Client: Which surface of the target does this binder cover?

Consultant: The target is a HEPN domain-containing protein from an unclassified Bradyrhizobium. The 72-residue minibinder pairs its second strand with an exposed target strand and covers the neighbouring helices. All structures and binding effects here are predicted, not measured.

Client: The target sequence is: MGLLTDAKEMLAAAKQLHDSDVWKVQRPTYYLLGHSIEVALKSFLLANGTSQGTLKKKLGHNLGKAARRVIAAKSNSVSPIVQEYLAAIDLLSHYYQAKELEYRVTGVKTFPAKETLFAFLDAIIPKIEPVAYQALQKK

The starting binder is: MRIRLRPSPERILEVVRRLSDRADDDFVRRQGVVIEIGPVVVRIKGNDVIIDLDPDDPEARRIAEEVVRLFQ

A model of the two together, with the target as the first chain:
């Protein structure tokens, strides 16, 4: 639940930056979305039995690897949504895991549309929430 | 500054292929992309293309003018 709360907060912040309609906030918005996706996916994996050690050792900040583990879990409610958005997650992951969202150095960069990432998080977070809640109740 | 265009789907795909090697046609059509070219941001979703730039930056204006020509 802590990770899922963090995902919700990052998504809300990203939406506010996006609504400001200021082109200068592109990179910060994508950093927040990347982090929201990371902790949302990890929240599901943790609640679904993945150890914290595995999250750190095998996934780190790689959104694509986290997404594939969620797909492999074969959750009826969560896995299909992650599959639908996997290409967008991979595209963002290229920059997010390499810390390239921090650079101002020139070059052509291609990101998923922010609206696509908003749609993903809006769809996936409510599906993860009952799984995370059930995991807390099994203590 | 914001420039709004509604080019044909075919023109959008042609331009994206010229500007980027990371997104295929199906992804561009279904999910949309943002292409960052130096100080210029090109946002593509559906048939809408939005080009954002600082109008007081001569390099940004030059790049934006070239991008607009590609979509024509």
């Amino acid at each position: 639940m802590g990770l899922l709360t963090d995902a919700k907060e990052m998504l809300a912040a990203a939406k506010q930056l996006h609504d400001s309609d200021v082109w200068k906030v592109q990179r910060p918005t994508y950093y927040l979305l990347g982090h929201s996706i990371e902790v949302a996916l990890k929240s599901f994996l943790l609640a679904n039995g993945t150890s914290q050690g595995t999250l750190k050792k095998k996934l780190g900040h790689n959104l694509g690897k986290a997404a594939r583990r969620v797909i492999a879990a074969k959750s009826n409610s969560v896995s299909p949504i992650v599959q639908e958005y996997l290409a967008a997650i991979d595209l963002l992951s290229h920059y997010y895991q390499a810390k390239e969202l921090e650079y101002r150095v020139t070059g052509v960069k291609t990101f998923p549309a922010k609206e696509t990432l908003f749609a993903f998080l809006d769809a996936i977070i409510p599906k993860i929430e009952p799984v995370a809640y059930q995991a807390l109740q099994k203590k | 500054m914001r420039i709004r265009l509604r080019p044909s789907p075919e023109r959008i795909l042609e331009v994206v292929r010229r500007l980027s090697d990371r997104a295929d046609d199906d992804f561009v059509r279904r999910q949309g992309v943002v292409i960052e070219i130096g100080p210029v941001v090109v946002r593509i979703k559906g048939n809408d293309v939005i080009i954002d730039l600082d109008p007081d930056d001569p390099e940004a204006r030059r790049i934006a003018e070239e991008v607009v020509r590609l979509f024509q």

What happens with F27E in the binder's second helix and V41L in its third strand?

Consultant: Computed binding stays about level, so neither is kept. Binder F27 rests against target A87, A88, L91 and P112, whereas glutamate finds no stable partner. Binder position 41 also loses its contact with target Q26. The contacts don't explain why these losses are tolerated.

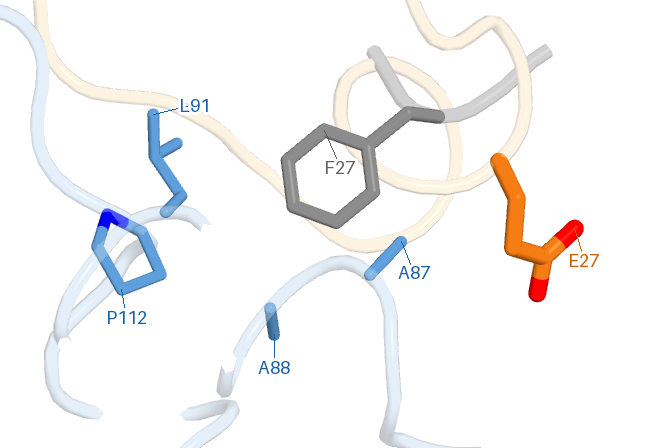
F27E beside target A87, A88, L91 and P112, with the old side chain gray, the new one orange and target residues blue. These views use one predicted model apiece and draw its polar contacts as dashes; only those that persist from model to model count as bonds in the text.

Client: What about S20T, in a loop?

Consultant: It is predicted to strengthen binding, and this mutant becomes the working design. Both serine and threonine hydrogen-bond to target T110 and lie against it, and binder R22 now touches it too. The added methyl may help settle the loop while preserving the hydroxyl.

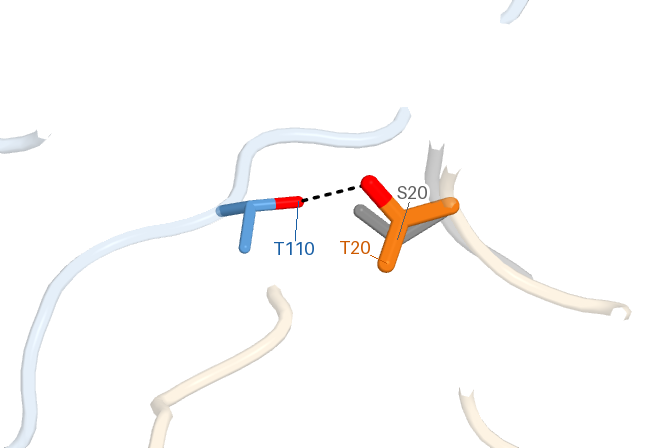
S20T beside target T110.

Client: And V41A with D52L, on strands three and four?

Consultant: Expected affinity hardly moves, and both are dropped. Alanine only grazes target Q26, leucine takes over aspartate's contact with target W23, and binder V34 gains one with target Y30.

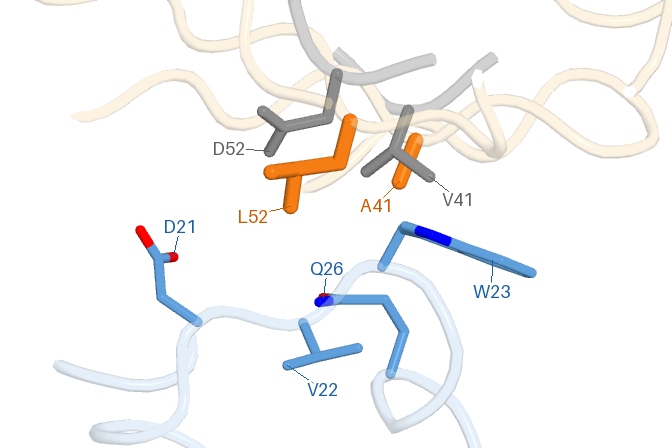
V41A and D52L near target V22, W23 and Q26.

Client: How does F27V fare?

Consultant: It underperforms in silico. Valine just brushes target A87, where phenylalanine spans a hydrophobic patch. Lost coverage is a plausible cause, but an incomplete one, since the mutant containing F27E loses it too without penalty.

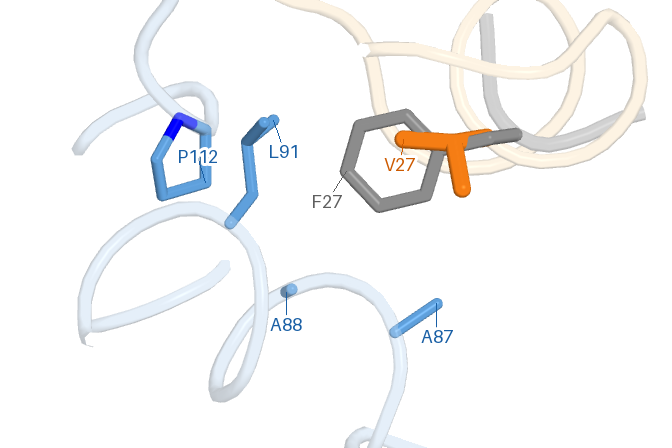
F27V facing target A87, A88, L91 and P112.

Client: What does I37Y do on the second strand?

Consultant: Predicted binding is much the same, so isoleucine stays. Either side chain offers target V108 a nonpolar surface.

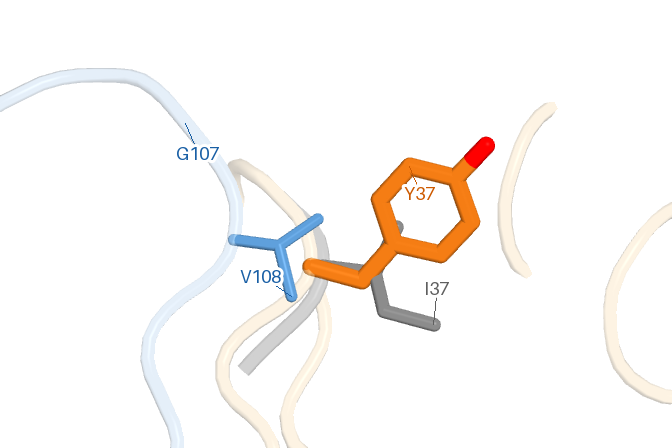
I37Y beside target G107 and V108.

Client: And L53F on the fourth strand?

Consultant: It ties with the working design in silico and is set aside. Both residues merely skim target W23, so the ring adds little.

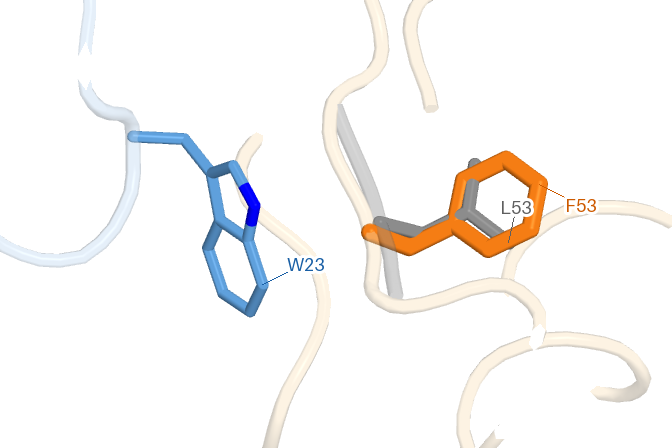
L53F near target W23.

Client: What about the loop mutation R22H together with I37S?

Consultant: Computed binding goes down sharply. Binder R22 hydrogen-bonds to target H94 and lies against H94 and T110; histidine meets target L91 instead. Serine scarcely reaches target V108, which isoleucine covers. Either mutation could be responsible.

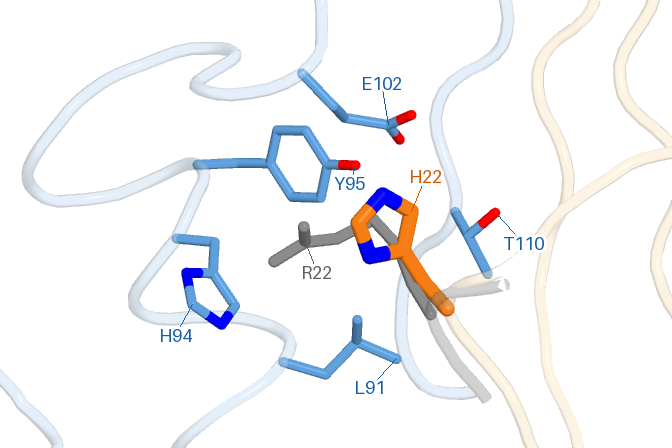
R22H among target L91, H94 and T110.

Client: And Q31E, in the second helix, with D52K?

Consultant: The pair is expected to reduce affinity. Binder Q31 hydrogen-bonds to target T116 and the backbone of target E84; glutamate, lacking an amide donor, bonds only to T116. Lysine largely leaves target W23, and binder G32 loses its backbone bond to target A113. A new salt bridge from binder R43 to target E115 apparently doesn't compensate.

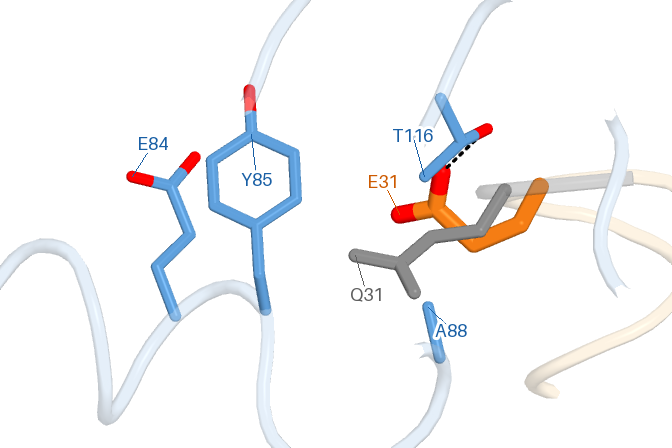
Q31E near target E84 and T116.

Client: What comes of R2M and V34A, on the first two strands?

Consultant: This mutant outperforms in silico, so both mutations join S20T in the working design. Binder R2 only grazes target V22, and methionine has no lasting contact. Alanine keeps valine's backbone bond to target F111. Elsewhere, binder R43 pairs with target E115, binder D52 shifts from target W23 to V22, and the backbone of binder L53 bonds to W23. The sheet may seat better, though neither mutation can be credited alone.

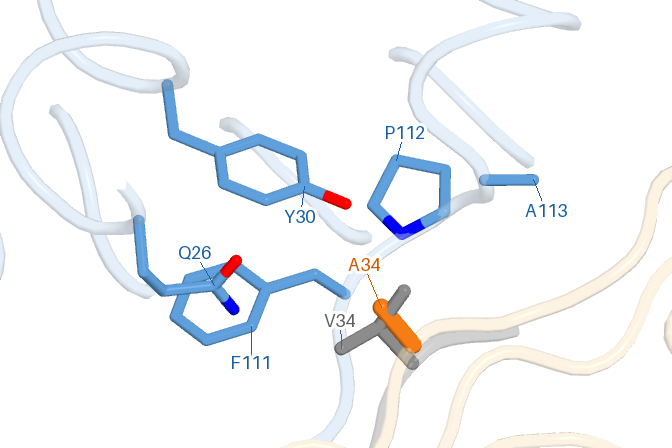
V34A among target Q26, Y30 and F111.

Client: What does F27V do on this background?

Consultant: It is predicted to weaken binding greatly. Valine hardly reaches target A87 and L91, and binder L53 loses its bond to target W23. Valine again seems a poor substitute for the ring, perhaps also because its branching suits helices poorly.

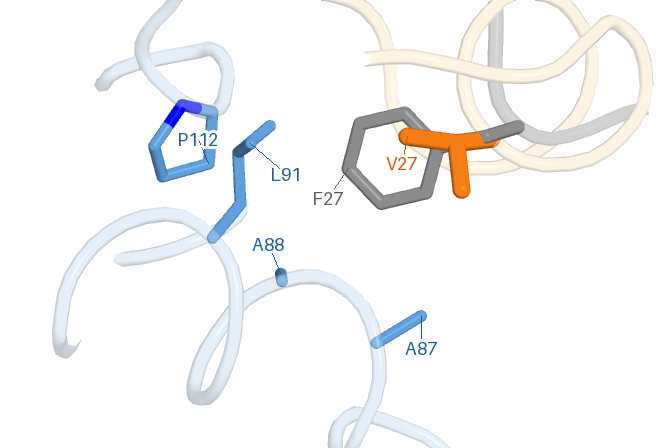
F27V opposite target A87, A88, L91 and P112.

Client: And R22L?

Consultant: Expected affinity is essentially unchanged, and arginine stays. Leucine gives up target H94 and leans on target T110, while binder T20 loses its hydrogen bond there. Neither hydrogen bond looks indispensable.

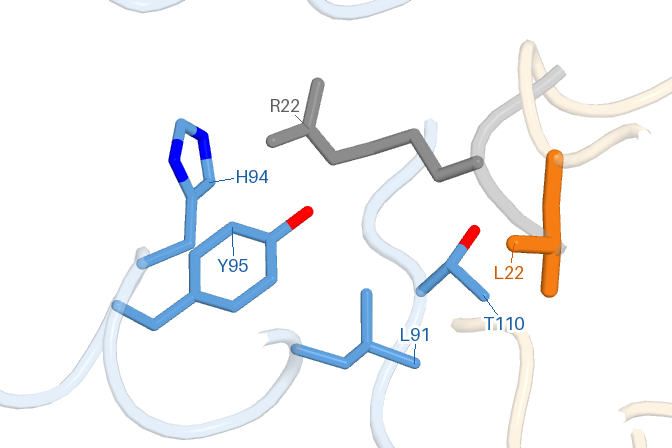
R22L near target H94 and T110.

Client: How about V33S on the second strand with D54T in a loop?

Consultant: Computed binding falls steeply. In the working design, binder V33 sits against target T110 and binder D54 against target W23. The mutant can't be placed reliably on the target, so its contacts offer no explanation.

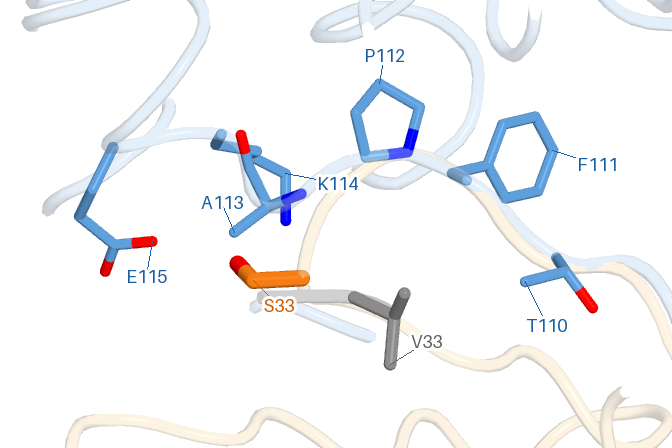
V33S, with the mutant overlaid on the working design's pose, near target T110, F111 and P112.

Client: And the second-strand neighbours I35N and E36Y?

Consultant: Together they are expected to reduce affinity substantially. Asparagine adds a hydrogen bond to target T110, which isoleucine only brushes. Tyrosine keeps the backbone bond to target K109 and touches target Y30 and F111, but forfeits glutamate's salt bridge with target R27. Binder R43 also loses target E115. Lost charge pairing may contribute, as may a polar residue at position 35.

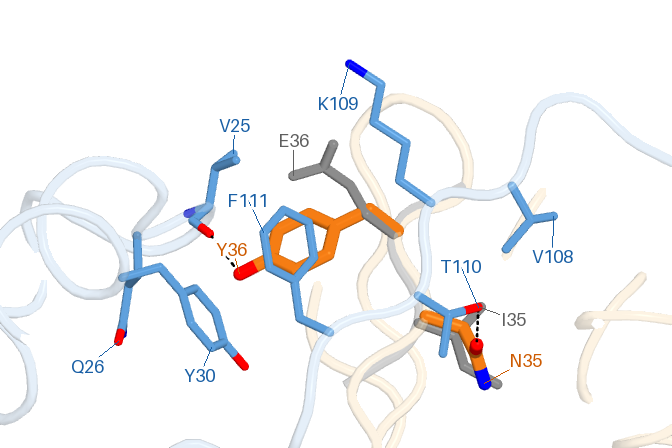
I35N and E36Y near target Y30, K109, T110 and F111.

Client: What about R43S on the third strand?

Consultant: It underperforms in silico. Arginine lies against target V22 and pairs with target E115, while serine holds neither. Nearby contacts go too, including binder K45 with target A113, so the long side chain may support this part of the interface.

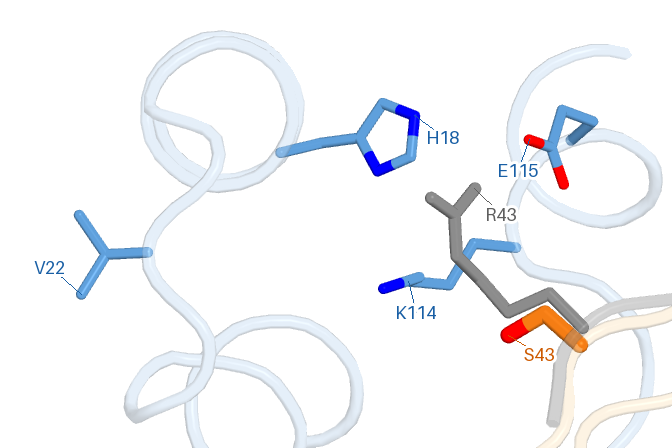
R43S near target V22, K114 and E115.

Client: And Q31W with G32V in the adjoining loop?

Consultant: They are predicted to weaken binding severely. Tryptophan touches target E84, Y85 and T116 but makes none of glutamine's hydrogen bonds. Valine keeps the backbone bond to target A113 and adds packing there, yet may strain a turn suited to glycine. The two effects can't be separated.

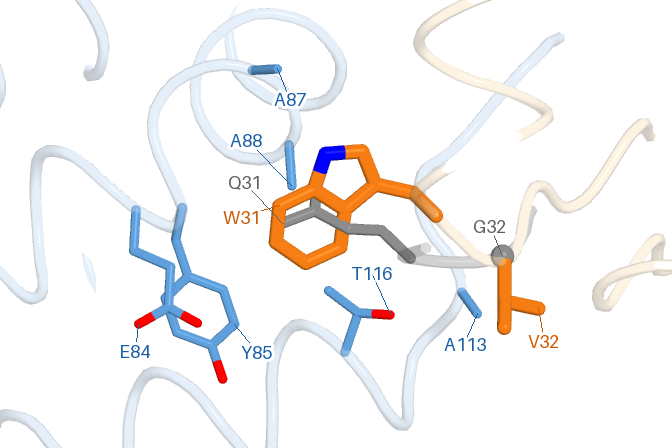
Q31W and G32V beside target E84, Y85, A113 and T116.

Client: What does L19V do in the first helix?

Consultant: Computed binding holds steady, and leucine is retained. Both residues sit at the fringe, just grazing target V108.

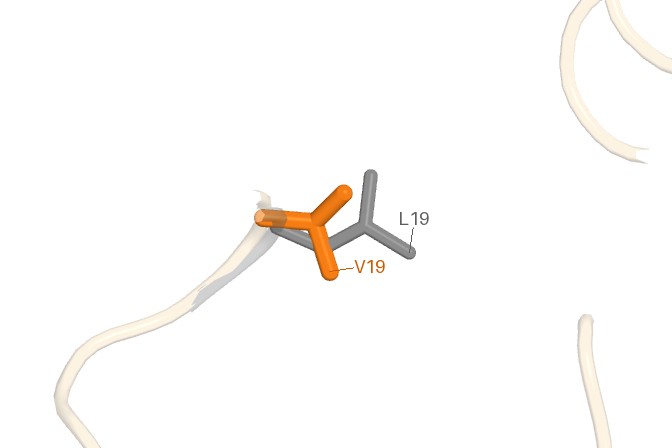
L19V, with no target residue close enough to be drawn.

Client: And R22N?

Consultant: It performs about equally in silico and isn't adopted. Like leucine, asparagine trades target H94 for T110. That tolerance casts suspicion on I37S in the earlier pair, although histidine could have its own cost.

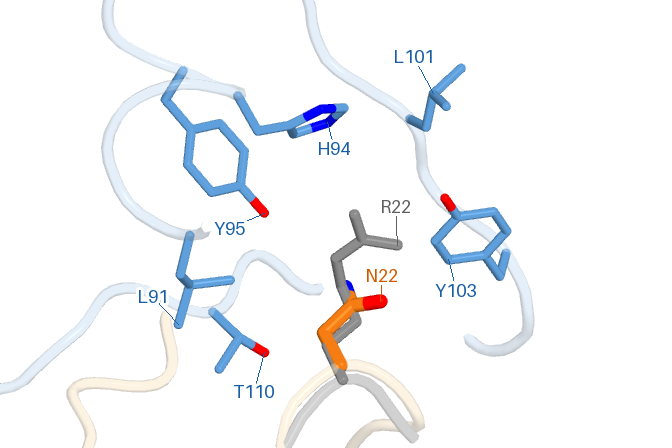
R22N among target L91, H94 and T110.

Client: How do E36D and D54A fare?

Consultant: Predicted affinity barely changes, so neither is kept. Aspartate retains the backbone bond to target K109 but loses the salt bridge to target R27, while alanine still touches target W23. Binder I37 and R43 lose their contacts, possibly offset by binder V41 and D52 settling against W23. The salt bridges alone therefore seem insufficient to explain the earlier drops.

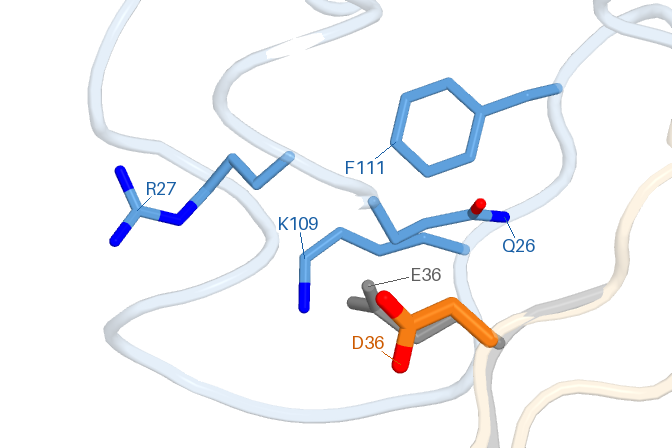
E36D near target R27, K109 and F111.

Client: And D52K by itself?

Consultant: Computed binding goes down. Aspartate rests on target V22, whereas lysine brings its positive charge close to target K114. Repulsion is a reasonable inference, since both mutants carrying D52K suffer and the one with uncharged leucine doesn't.

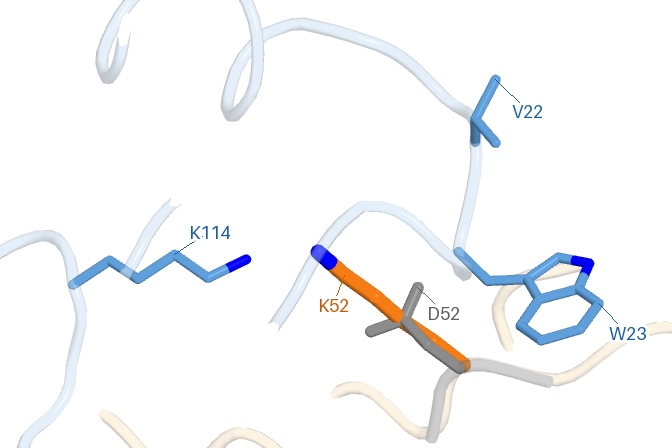
D52K near target V22, W23 and K114.

Client: Which design is best overall?

Consultant: The one carrying R2M, S20T and V34A, which far outperforms the start in silico and has a confidently predicted interface: MMIRLRPSPERILEVVRRLTDRADDDFVRRQGVAIEIGPVVVRIKGNDVIIDLDPDDPEARRIAEEVVRLFQ

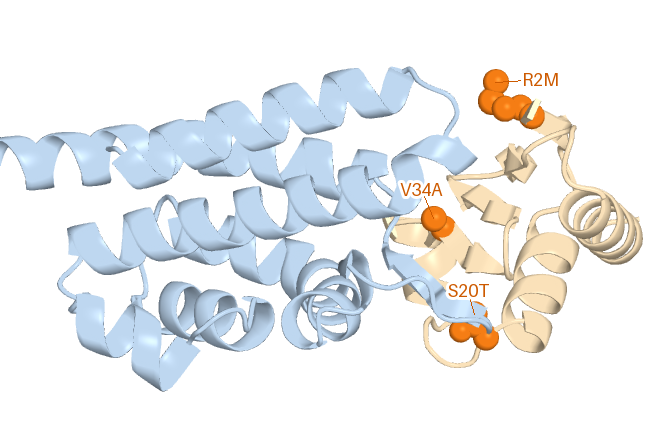
The final complex, with the target pale blue, the binder pale orange and the side chains from R2M, S20T and V34A as orange spheres.

Client: So what does this target want from a binder?

Consultant: The predictions favor a backbone that pairs with target A113, F111 and K109 through binder G32, A34 and E36, with nonpolar residues at binder 33, 35 and 37. Around that strand, they favor threonine at 20 against target T110, phenylalanine at 27 over the patch around target L91, glutamine at 31 bonding to the target E84 backbone, and arginine at 43 reaching target E115. Binder position 22 accepts arginine, leucine or asparagine.

They disfavor valine at 27, serine at 43 and lysine at 52. Bulk at 31 and 32, and small polar replacements for the strand's nonpolar residues, also look risky, though those warnings, like the support for A34, rest on paired mutations.